Side-chain edits to a minibinder against a bacterial DNA methyltransferase

The target was a bacterial methylated-DNA--protein-cysteine methyltransferase, or possibly one domain of it, from a family that repairs alkylated DNA.

Target sequence: MSKHRKTKKDNTKHRVMQAISEIPFGKTISYSQLAKNIGEKGKTRYIASFLKLNAYPIAIPCHRVIKKDGDYGNYALGKELKKYLIEWEKKLIKP

The starting design was a helical minibinder of 93 residues: MERVRRALRGMRRALDEEDLSAAPRKFFENYYRALRAAIEDGNEELVSFLIRLGNENGSEFAYFPQGTDDEEELERRARRLRRMFEELAEALQ

A model of the two together, with the target as the first chain:
Amino acid sequence: MSKHRKTKKDNTKHRVMQAISEIPFGKTISYSQLAKNIGEKGKTRYIASFLKLNAYPIAIPCHRVIKKDGDYGNYALGKELKKYLIEWEKKLIKP
Amino acid sequence: MERVRRALRGMRRALDEEDLSAAPRKFFENYYRALRAAIEDGNEELVSFLIRLGNENGSEFAYFPQGTDDEEELERRARRLRRMFEELAEALQ
């Protein structure tokens, strides 16, 4: 495996997508927690803007990122689908 | 089910795309059509299958940089799309 090292600031888009990919099925995190997870605490709107760059929703599960107050926020494939996916995934992991 | 099978045919056509750099977008366009159709049909088993299929194979498309591709990376992505297609086609038999 070749080693490629980049600064976190130089790779913000990639760090956002990797962090999103790590959110487990049936779980959600907030936009602010996403920013904190990649070392950009306090830059929530900036980090959230990168979700628009997700070319492959579902496969890179950006639907699992919601607002801190519980509002699901916008989604590339529509708010109705986002709500369905979040609620459906939570239903499937509950006993 | 007709809409899901139509989407499957679109995925199949994406696998034949001569421009390998264009194939993932055409493929996923149809993947999303299949997912929406499965949801509208109330086919919970197929919805679960499609979401997990995307998550299991999506890591190939999560690693950047995007847009600048060598032929090995393009072919690896094409093989991943073919695997996704074959798994879905088998599930729909």
């Amino acid at each position: 495996m070749s080693k490629h090292r980049k600064t976190k600031k130089d790779n913000t888009k990639h760090r956002v997508m990797q962090a999103i990919s790590e959110i487990p099925f049936g779980k959600t995190i907030s936009y602010s927690q996403l920013a904190k997870n990649i070392g950009e605490k306090g830059k929530t709107r900036y980090i959230a803007s990168f979700l628009k760059l997700n070319a492959y929703p579902i496969a890179i599960p950006c639907h699992r990122v919601i607002k801190k107050d519980g509002d699901y926020g916008n989604y590339a494939l529509g708010k109705e689908l986002k709500k369905y996916l979040i609620e459906w995934e939570k239903k499937l992991i509950k006993p | 089910m007709e809409r899901v099978r139509r989407a499957l045919r679109g995925m199949r056509r994406a696998l034949d795309e001569e421009d390998l750099s264009a194939a993932p977008r055409k493929f996923f366009e149809n993947y999303y059509r299949a997912l929406r159709a499965a949801i509208e049909d109330g086919n919970e088993e197929l919805v679960s299958f499609l979401i997990r299929l995307g998550n299991e194979n999506g890591s190939e498309f999560a690693y950047f940089p995007q847009g600048t591709d060598d032929e090995e990376e393009l072919e690896r992505r094409a093989r991943r799309l073919r695997r996704m297609f074959e798994e879905l086609a088998e599930a729909l038999q």

The site on the target combined a largely nonpolar loop, Ala55 to Ile60, with a helical face bearing Glu80, Leu81, Tyr84, Leu85 and Trp88. His14, Phe25 and Leu77 lay nearby. The binder met this surface with its second and third helices. All structures and effects on binding were computed from predicted complexes, and none was measured. Each round edited the working design, the best so far, and was compared with it.

1. Leu35Tyr made the design less likely to bind, by the model. In the binder's second helix, Leu35 had rested against the target's Ile58, but the tyrosine variant could not be placed reliably. A larger ring with a polar tip may have fitted this nonpolar spot poorly. The leucine stayed.

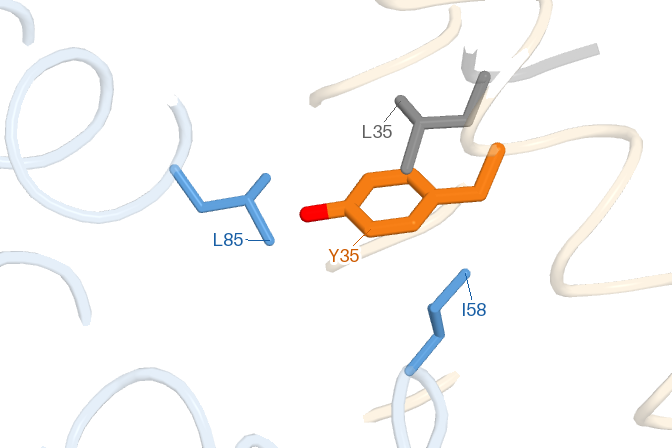
Leu35Tyr near the target's Ile58 and Leu85, with the old side chain gray, the new one orange and target residues blue. Throughout, dashed lines are the polar contacts of just the one model drawn; the description keeps to bonds found in a majority of the models.

2. Phe61Gln lowered the modelled likelihood of binding and was discarded. Phe61, in the third helix, had lain against the target's Tyr56, and with glutamine no dependable complex emerged. A polar amide was probably a poor substitute for a hydrophobic surface beside that ring.

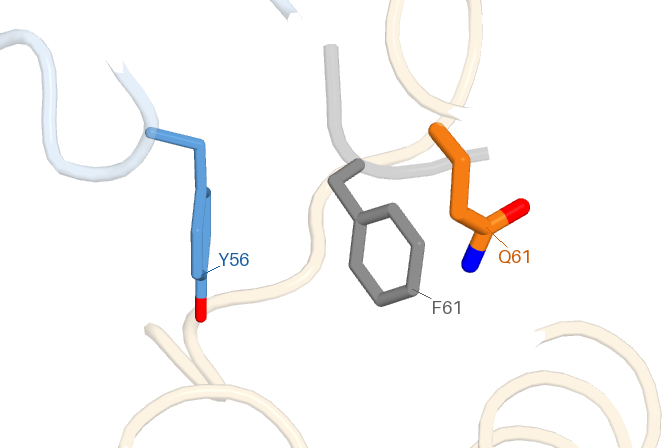
Phe61Gln beside the target's Tyr56, with the variant laid onto the earlier pose.

3. With Tyr32Lys/Asn55Arg/Gln66His, the model judged binding less likely. The binder's Tyr32 had touched the target's Pro57, Ile58 and Leu77 and hydrogen-bonded to the Pro57 backbone. The binder's Asn55 had bonded to the target's Arg64 and Ile58 backbone, while Gln66 had no lasting partner. The rejected variant's pose was uncertain, and either losing the ring or bringing arginine near arginine could have contributed.

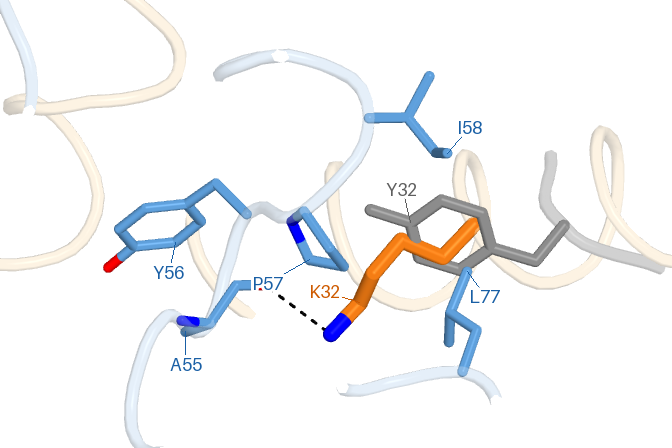
Tyr32Lys beside the target's Ala55 to Ile58 and Leu77.

4. Ile39Phe made binding more likely by the model, and was carried forward. From the second helix, isoleucine had reached only the target's Tyr84, whereas phenylalanine also met Glu80 and Leu81. The pose shifted, bringing the binder's Leu35 against Leu81 while its Tyr31 and Tyr32 drew away from Ile58 and its Phe28 from Ala59. The broader ring apparently covered the target helix well enough to outweigh those losses on the loop.

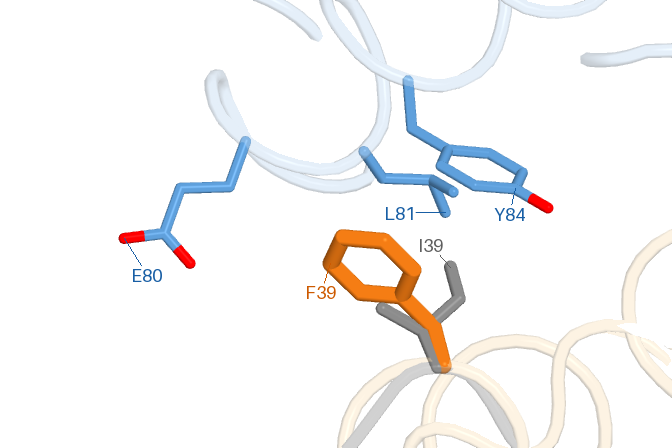
Ile39Phe among the target's Glu80, Leu81 and Tyr84, with the old binder laid onto the new pose.

5. Phe39Ala/Ser48Val/Asn55Gly left the design far less likely to bind in the model, and was dropped. It removed the ring against the target's Glu80, Leu81 and Tyr84, and the hydroxyl with which the binder's Ser48 bonded to the target's Trp88. The binder's Asn55 had by then only grazed the target, but glycine could have loosened its helix. No trustworthy pose remained to separate these effects.

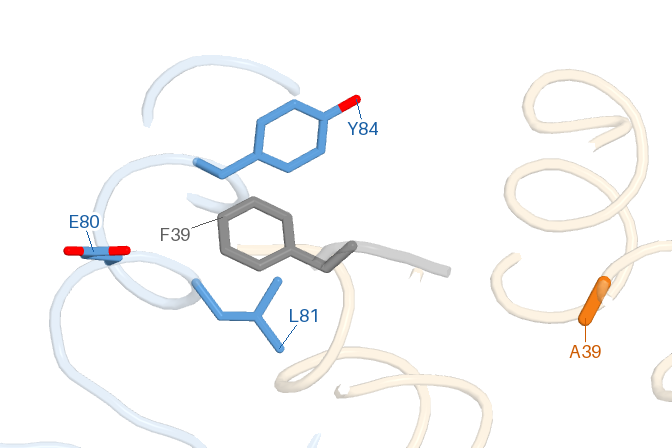
Phe39Ala near the target's Glu80, Leu81 and Tyr84, with the variant laid onto the earlier pose.

6. The model rated Ser48Asp more likely to bind, and it entered the working design. This third-helix position exchanged its contact and hydrogen bond with the target's Trp88 for a hydrogen bond to Tyr84, while the binder's Leu35 left Ile58. A carboxylate is a strong acceptor for a tyrosine hydroxyl, which may explain the gain.

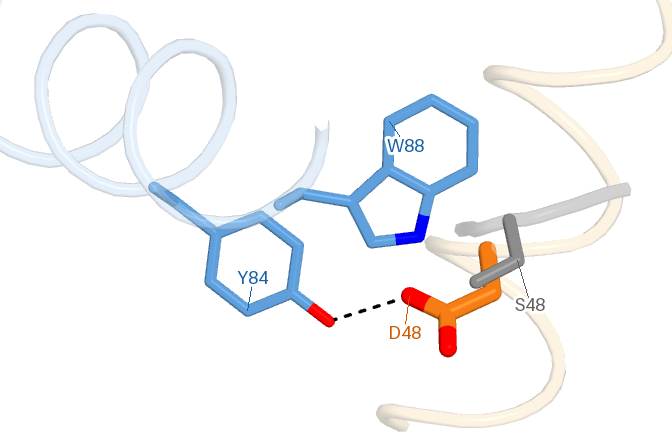
Ser48Asp beside the target's Tyr84 and Trp88.

7. For Ala22Glu/Phe39Ile/Gly54Ala, predicted binding became less likely, so none was kept. The binder's position 22 stayed clear of the target, and its Ala54 met the target's Ile58 and Ala59. Ile39, however, reached only Tyr84, and as the pose shifted the binder lost its contacts from Leu35 to Leu81 and from Asp48 to Tyr84. This resembled round 4 in reverse, suggesting that regained loop contacts did not make up for the ring.

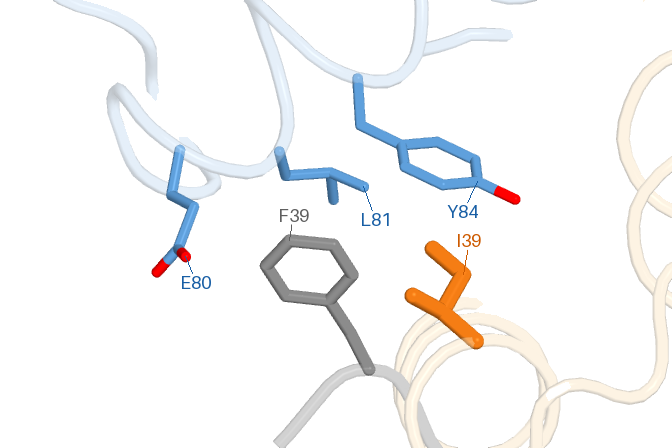
Phe39Ile near the target's Glu80, Leu81 and Tyr84.

8. Tyr31Leu/Leu35Asn/Glu44His was far less likely to bind, according to the model, and was set aside without a credible pose. The binder's Tyr31 and Glu44 had only brushed the target's Ile58 and Tyr84, respectively, whereas Leu35 had sat against Leu81. Putting an amide into that nonpolar contact was a plausible cause, though it was not tested alone.

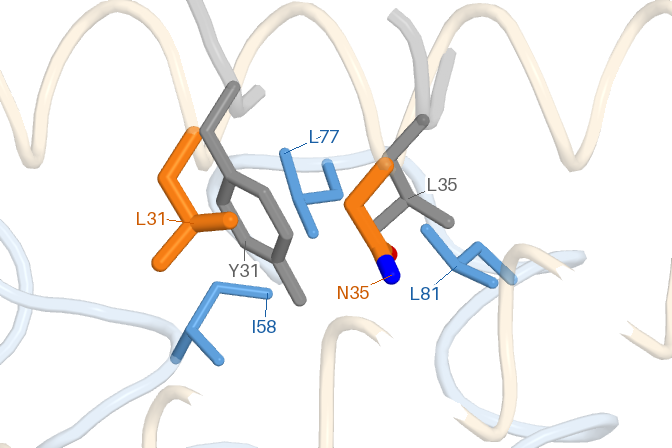
Leu35Asn and Tyr31Leu near the target's Ile58, Leu77 and Leu81.

9. Asp48Glu/Pro65Leu/Gln66Leu sharply reduced the modelled likelihood of binding and was rejected. The binder's Leu65 extended proline's contact with the target's Ile60 to Met17, Ala55 and Tyr56, and its Leu66 reached His14. However, the longer Glu48 lay against the target's Trp88 without bonding to Tyr84, and the binder's Phe61 lost Tyr56. Those losses may have mattered more than the added nonpolar contact.

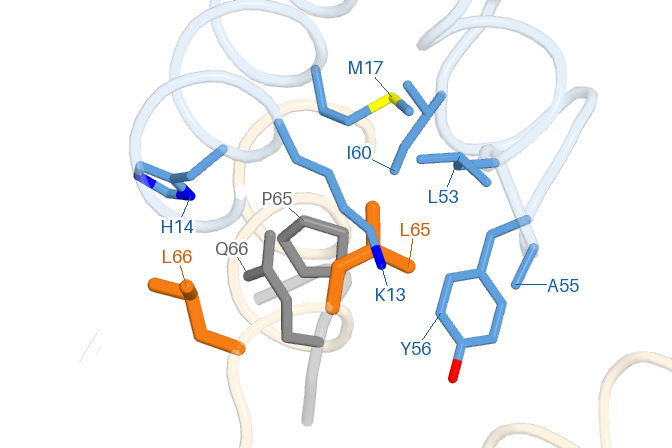
Pro65Leu and Gln66Leu near the target's His14, Met17, Ala55, Tyr56 and Ile60.

10. After Phe28Leu/Arg36Met/Arg52Tyr, the model found binding far less likely, and the working design stood. The binder's Phe28 had leaned on the target's Tyr56 and its Arg52 on Trp88, while Arg36 had skimmed Leu77. Losing a ring and two positive charges together could have mattered in several ways, and the variant's uncertain placement did not show which.

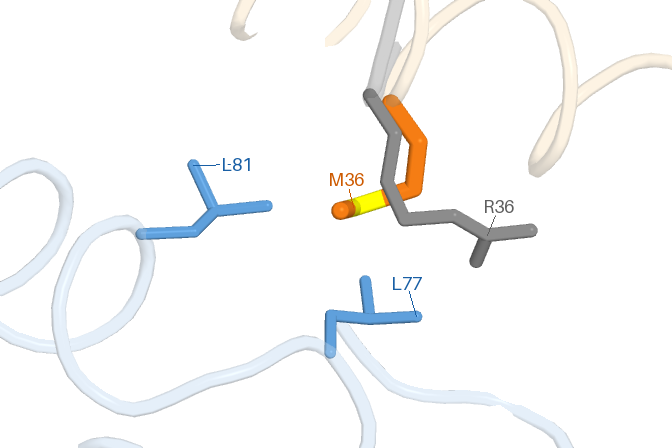
Arg36Met near the target's Leu77 and Leu81.

11. Arg25Gln/Phe28Lys/Phe61Leu came out less likely to bind in the model and was not retained. The binder's Lys28 kept contact with the target's Tyr56 and added a hydrogen bond to the Ala55 backbone. Its Gln25 lost the arginine's contact with that alanine, however, and Leu61 only grazed Tyr56 and Ala59. The new bond seemingly did not repay the looser fit along this loop.

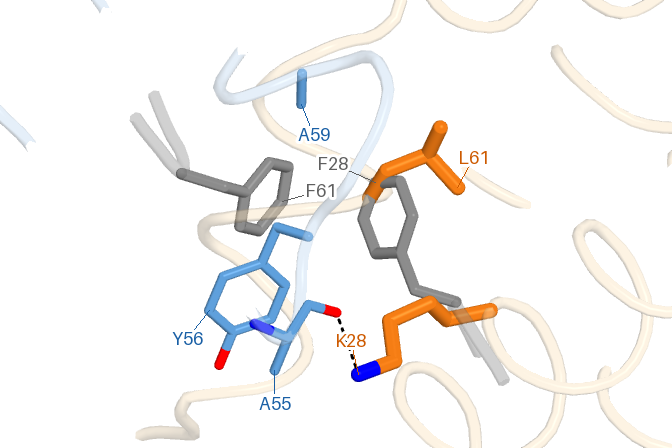
Phe28Lys and Phe61Leu beside the target's Ala55, Tyr56 and Ala59.

12. Phe28Met/Phe39Ile/Asn55His made modelled binding far less likely and was abandoned. The binder's Asn55 had been marginal, but the other edits removed its rings against the target's Tyr56 and against Glu80, Leu81 and Tyr84. Weakening both parts of the site at once might explain why no reliable complex was found.

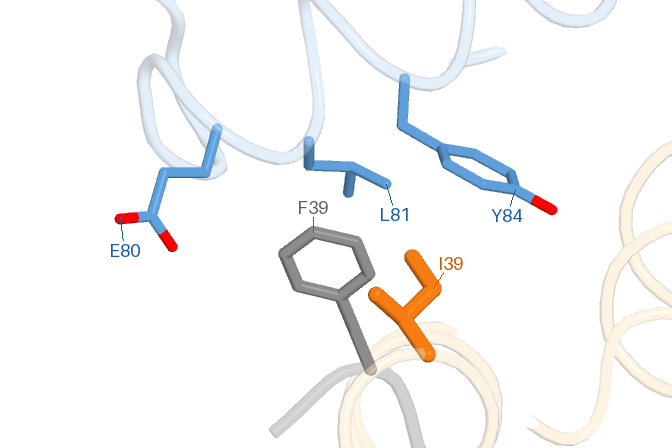
Phe39Ile near the target's Glu80, Leu81 and Tyr84.

13. Asp16Glu/Phe28His/Gly54Ile raised the likelihood of binding, by the model, and all were carried forward. The binder's first-helix position 16 remained outside the interface, and His28 kept a ring against the target's Tyr56. The binder's Ile54 settled against Ile58, which glycine had scarcely reached. Filling that gap and stiffening the third helix were plausible benefits, but no edit was isolated.

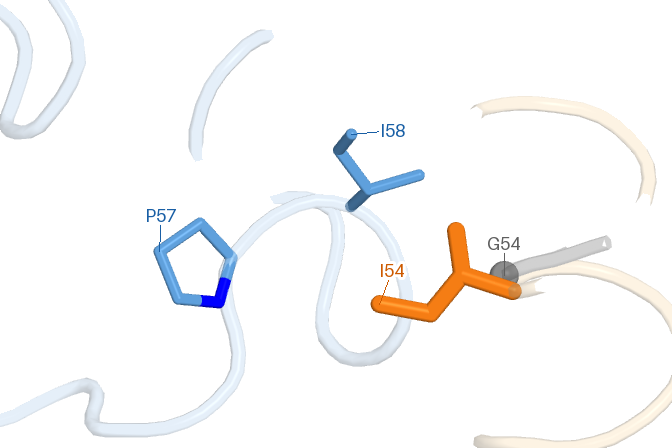
Gly54Ile beside the target's Pro57 and Ile58.

14. By the model, His28Phe/Tyr32Lys/Asp48Ser was less likely to bind, so it was discarded. The binder's Phe28 added contact with the target's Ala59. Lys32 still met Pro57 and Leu77, but lost Tyr56 and the bond to the Pro57 backbone. Ser48 gave up the bonds that aspartate now made to both Tyr84 and Trp88. These lost hydrogen bonds offered a likely explanation, consistent with round 6.

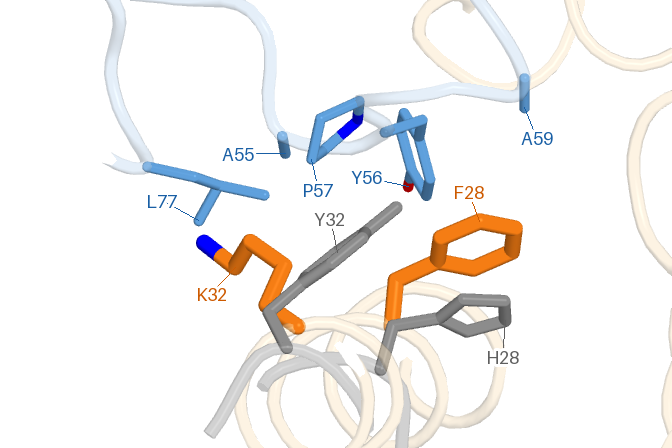
Tyr32Lys and His28Phe beside the target's Ala55, Tyr56, Pro57, Ala59 and Leu77.

15. Phe61Ile/Pro65Ala/Gln66Leu was more likely to bind, by the model, and became the working design. The binder's Ile61 kept the target's Tyr56 and added Ala59, Ala65 came against Tyr56, and Leu66 firmed up a faint contact with His14. The binder's Arg25 also gained a backbone hydrogen bond to Tyr56. A closer fit around that tyrosine may have helped. Leu66 had made the same contact in round 9, so it did not ensure a gain.

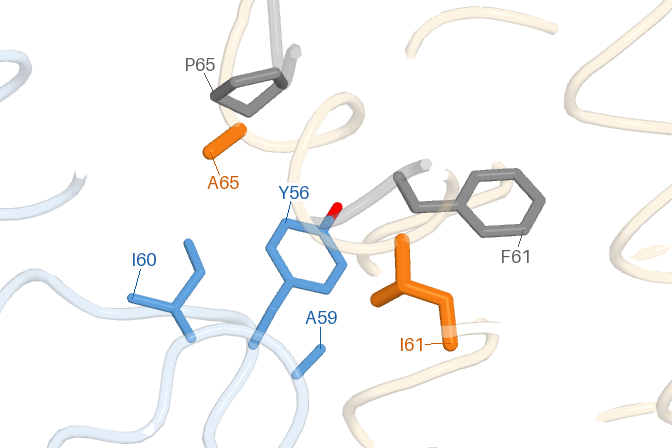
Phe61Ile and Pro65Ala beside the target's Tyr56, Ala59 and Ile60.

16. Leu35Pro/Asp48Glu/Ala62Gly was judged by the model far less likely to bind, and was rejected. The binder's Leu35 had met the target's Leu81, Asp48 had bonded to Tyr84 and Trp88, and Ala62 had touched Ile60. The variant could not be positioned with confidence, perhaps because proline and glycine destabilized both binding helices.

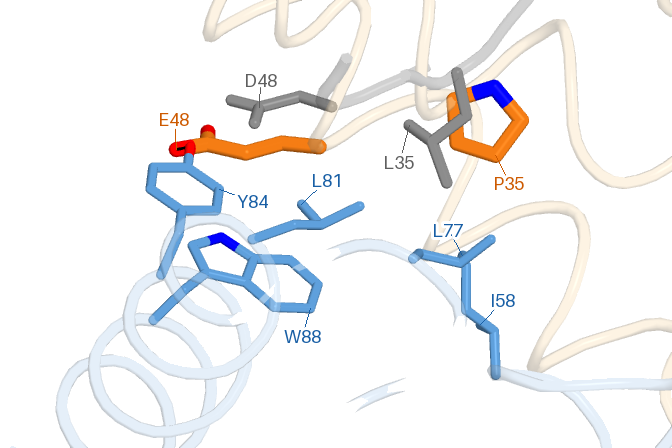
Asp48Glu and Leu35Pro near the target's Ile58, Leu77, Leu81, Tyr84 and Trp88.

The best design was that of round 15, carrying Asp16Glu/Phe28His/Ile39Phe/Ser48Asp/Gly54Ile/Phe61Ile/Pro65Ala/Gln66Leu. By the model it was far more likely to bind than the starting design, and its interface was confidently predicted.

Final sequence: MERVRRALRGMRRALEEEDLSAAPRKFHENYYRALRAAFEDGNEELVDFLIRLINENGSEIAYFALGTDDEEELERRARRLRRMFEELAEALQ

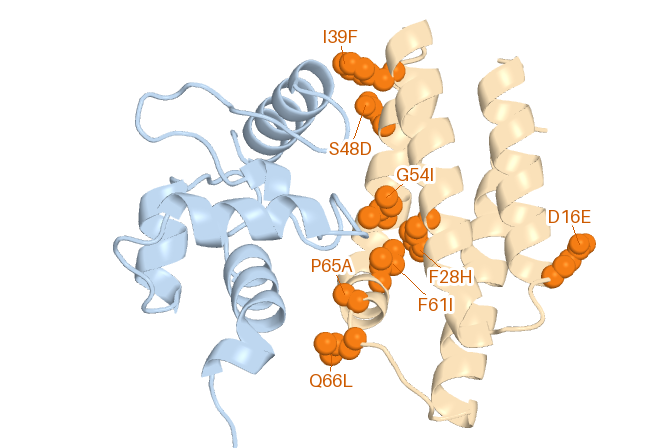
The final complex, with the target pale blue, the binder pale orange and side chains that differ from the start as orange spheres.

The predictions favored a binder that covered both the target's helical face and its loop. On the helical face, single edits supported phenylalanine at binder position 39, against Glu80, Leu81 and Tyr84, and aspartate at 48, bonding to Tyr84 and eventually Trp88. The binder's Leu35 and Ile51 supplied aliphatic contact alongside. On the loop, where the evidence came mostly from combined edits, they favored tyrosine at binder position 32 for the target's Pro57 backbone, histidine at 28 against Tyr56, isoleucine at 54 against Ile58, and a hydrophobic residue at 61 with alanine at 65 beside Tyr56. They disfavored tyrosine at 35 and glutamine at 61. Less certainly, they argued against a smaller residue at 39, lysine at 32, glutamate at 48, and new proline or glycine within the binding helices.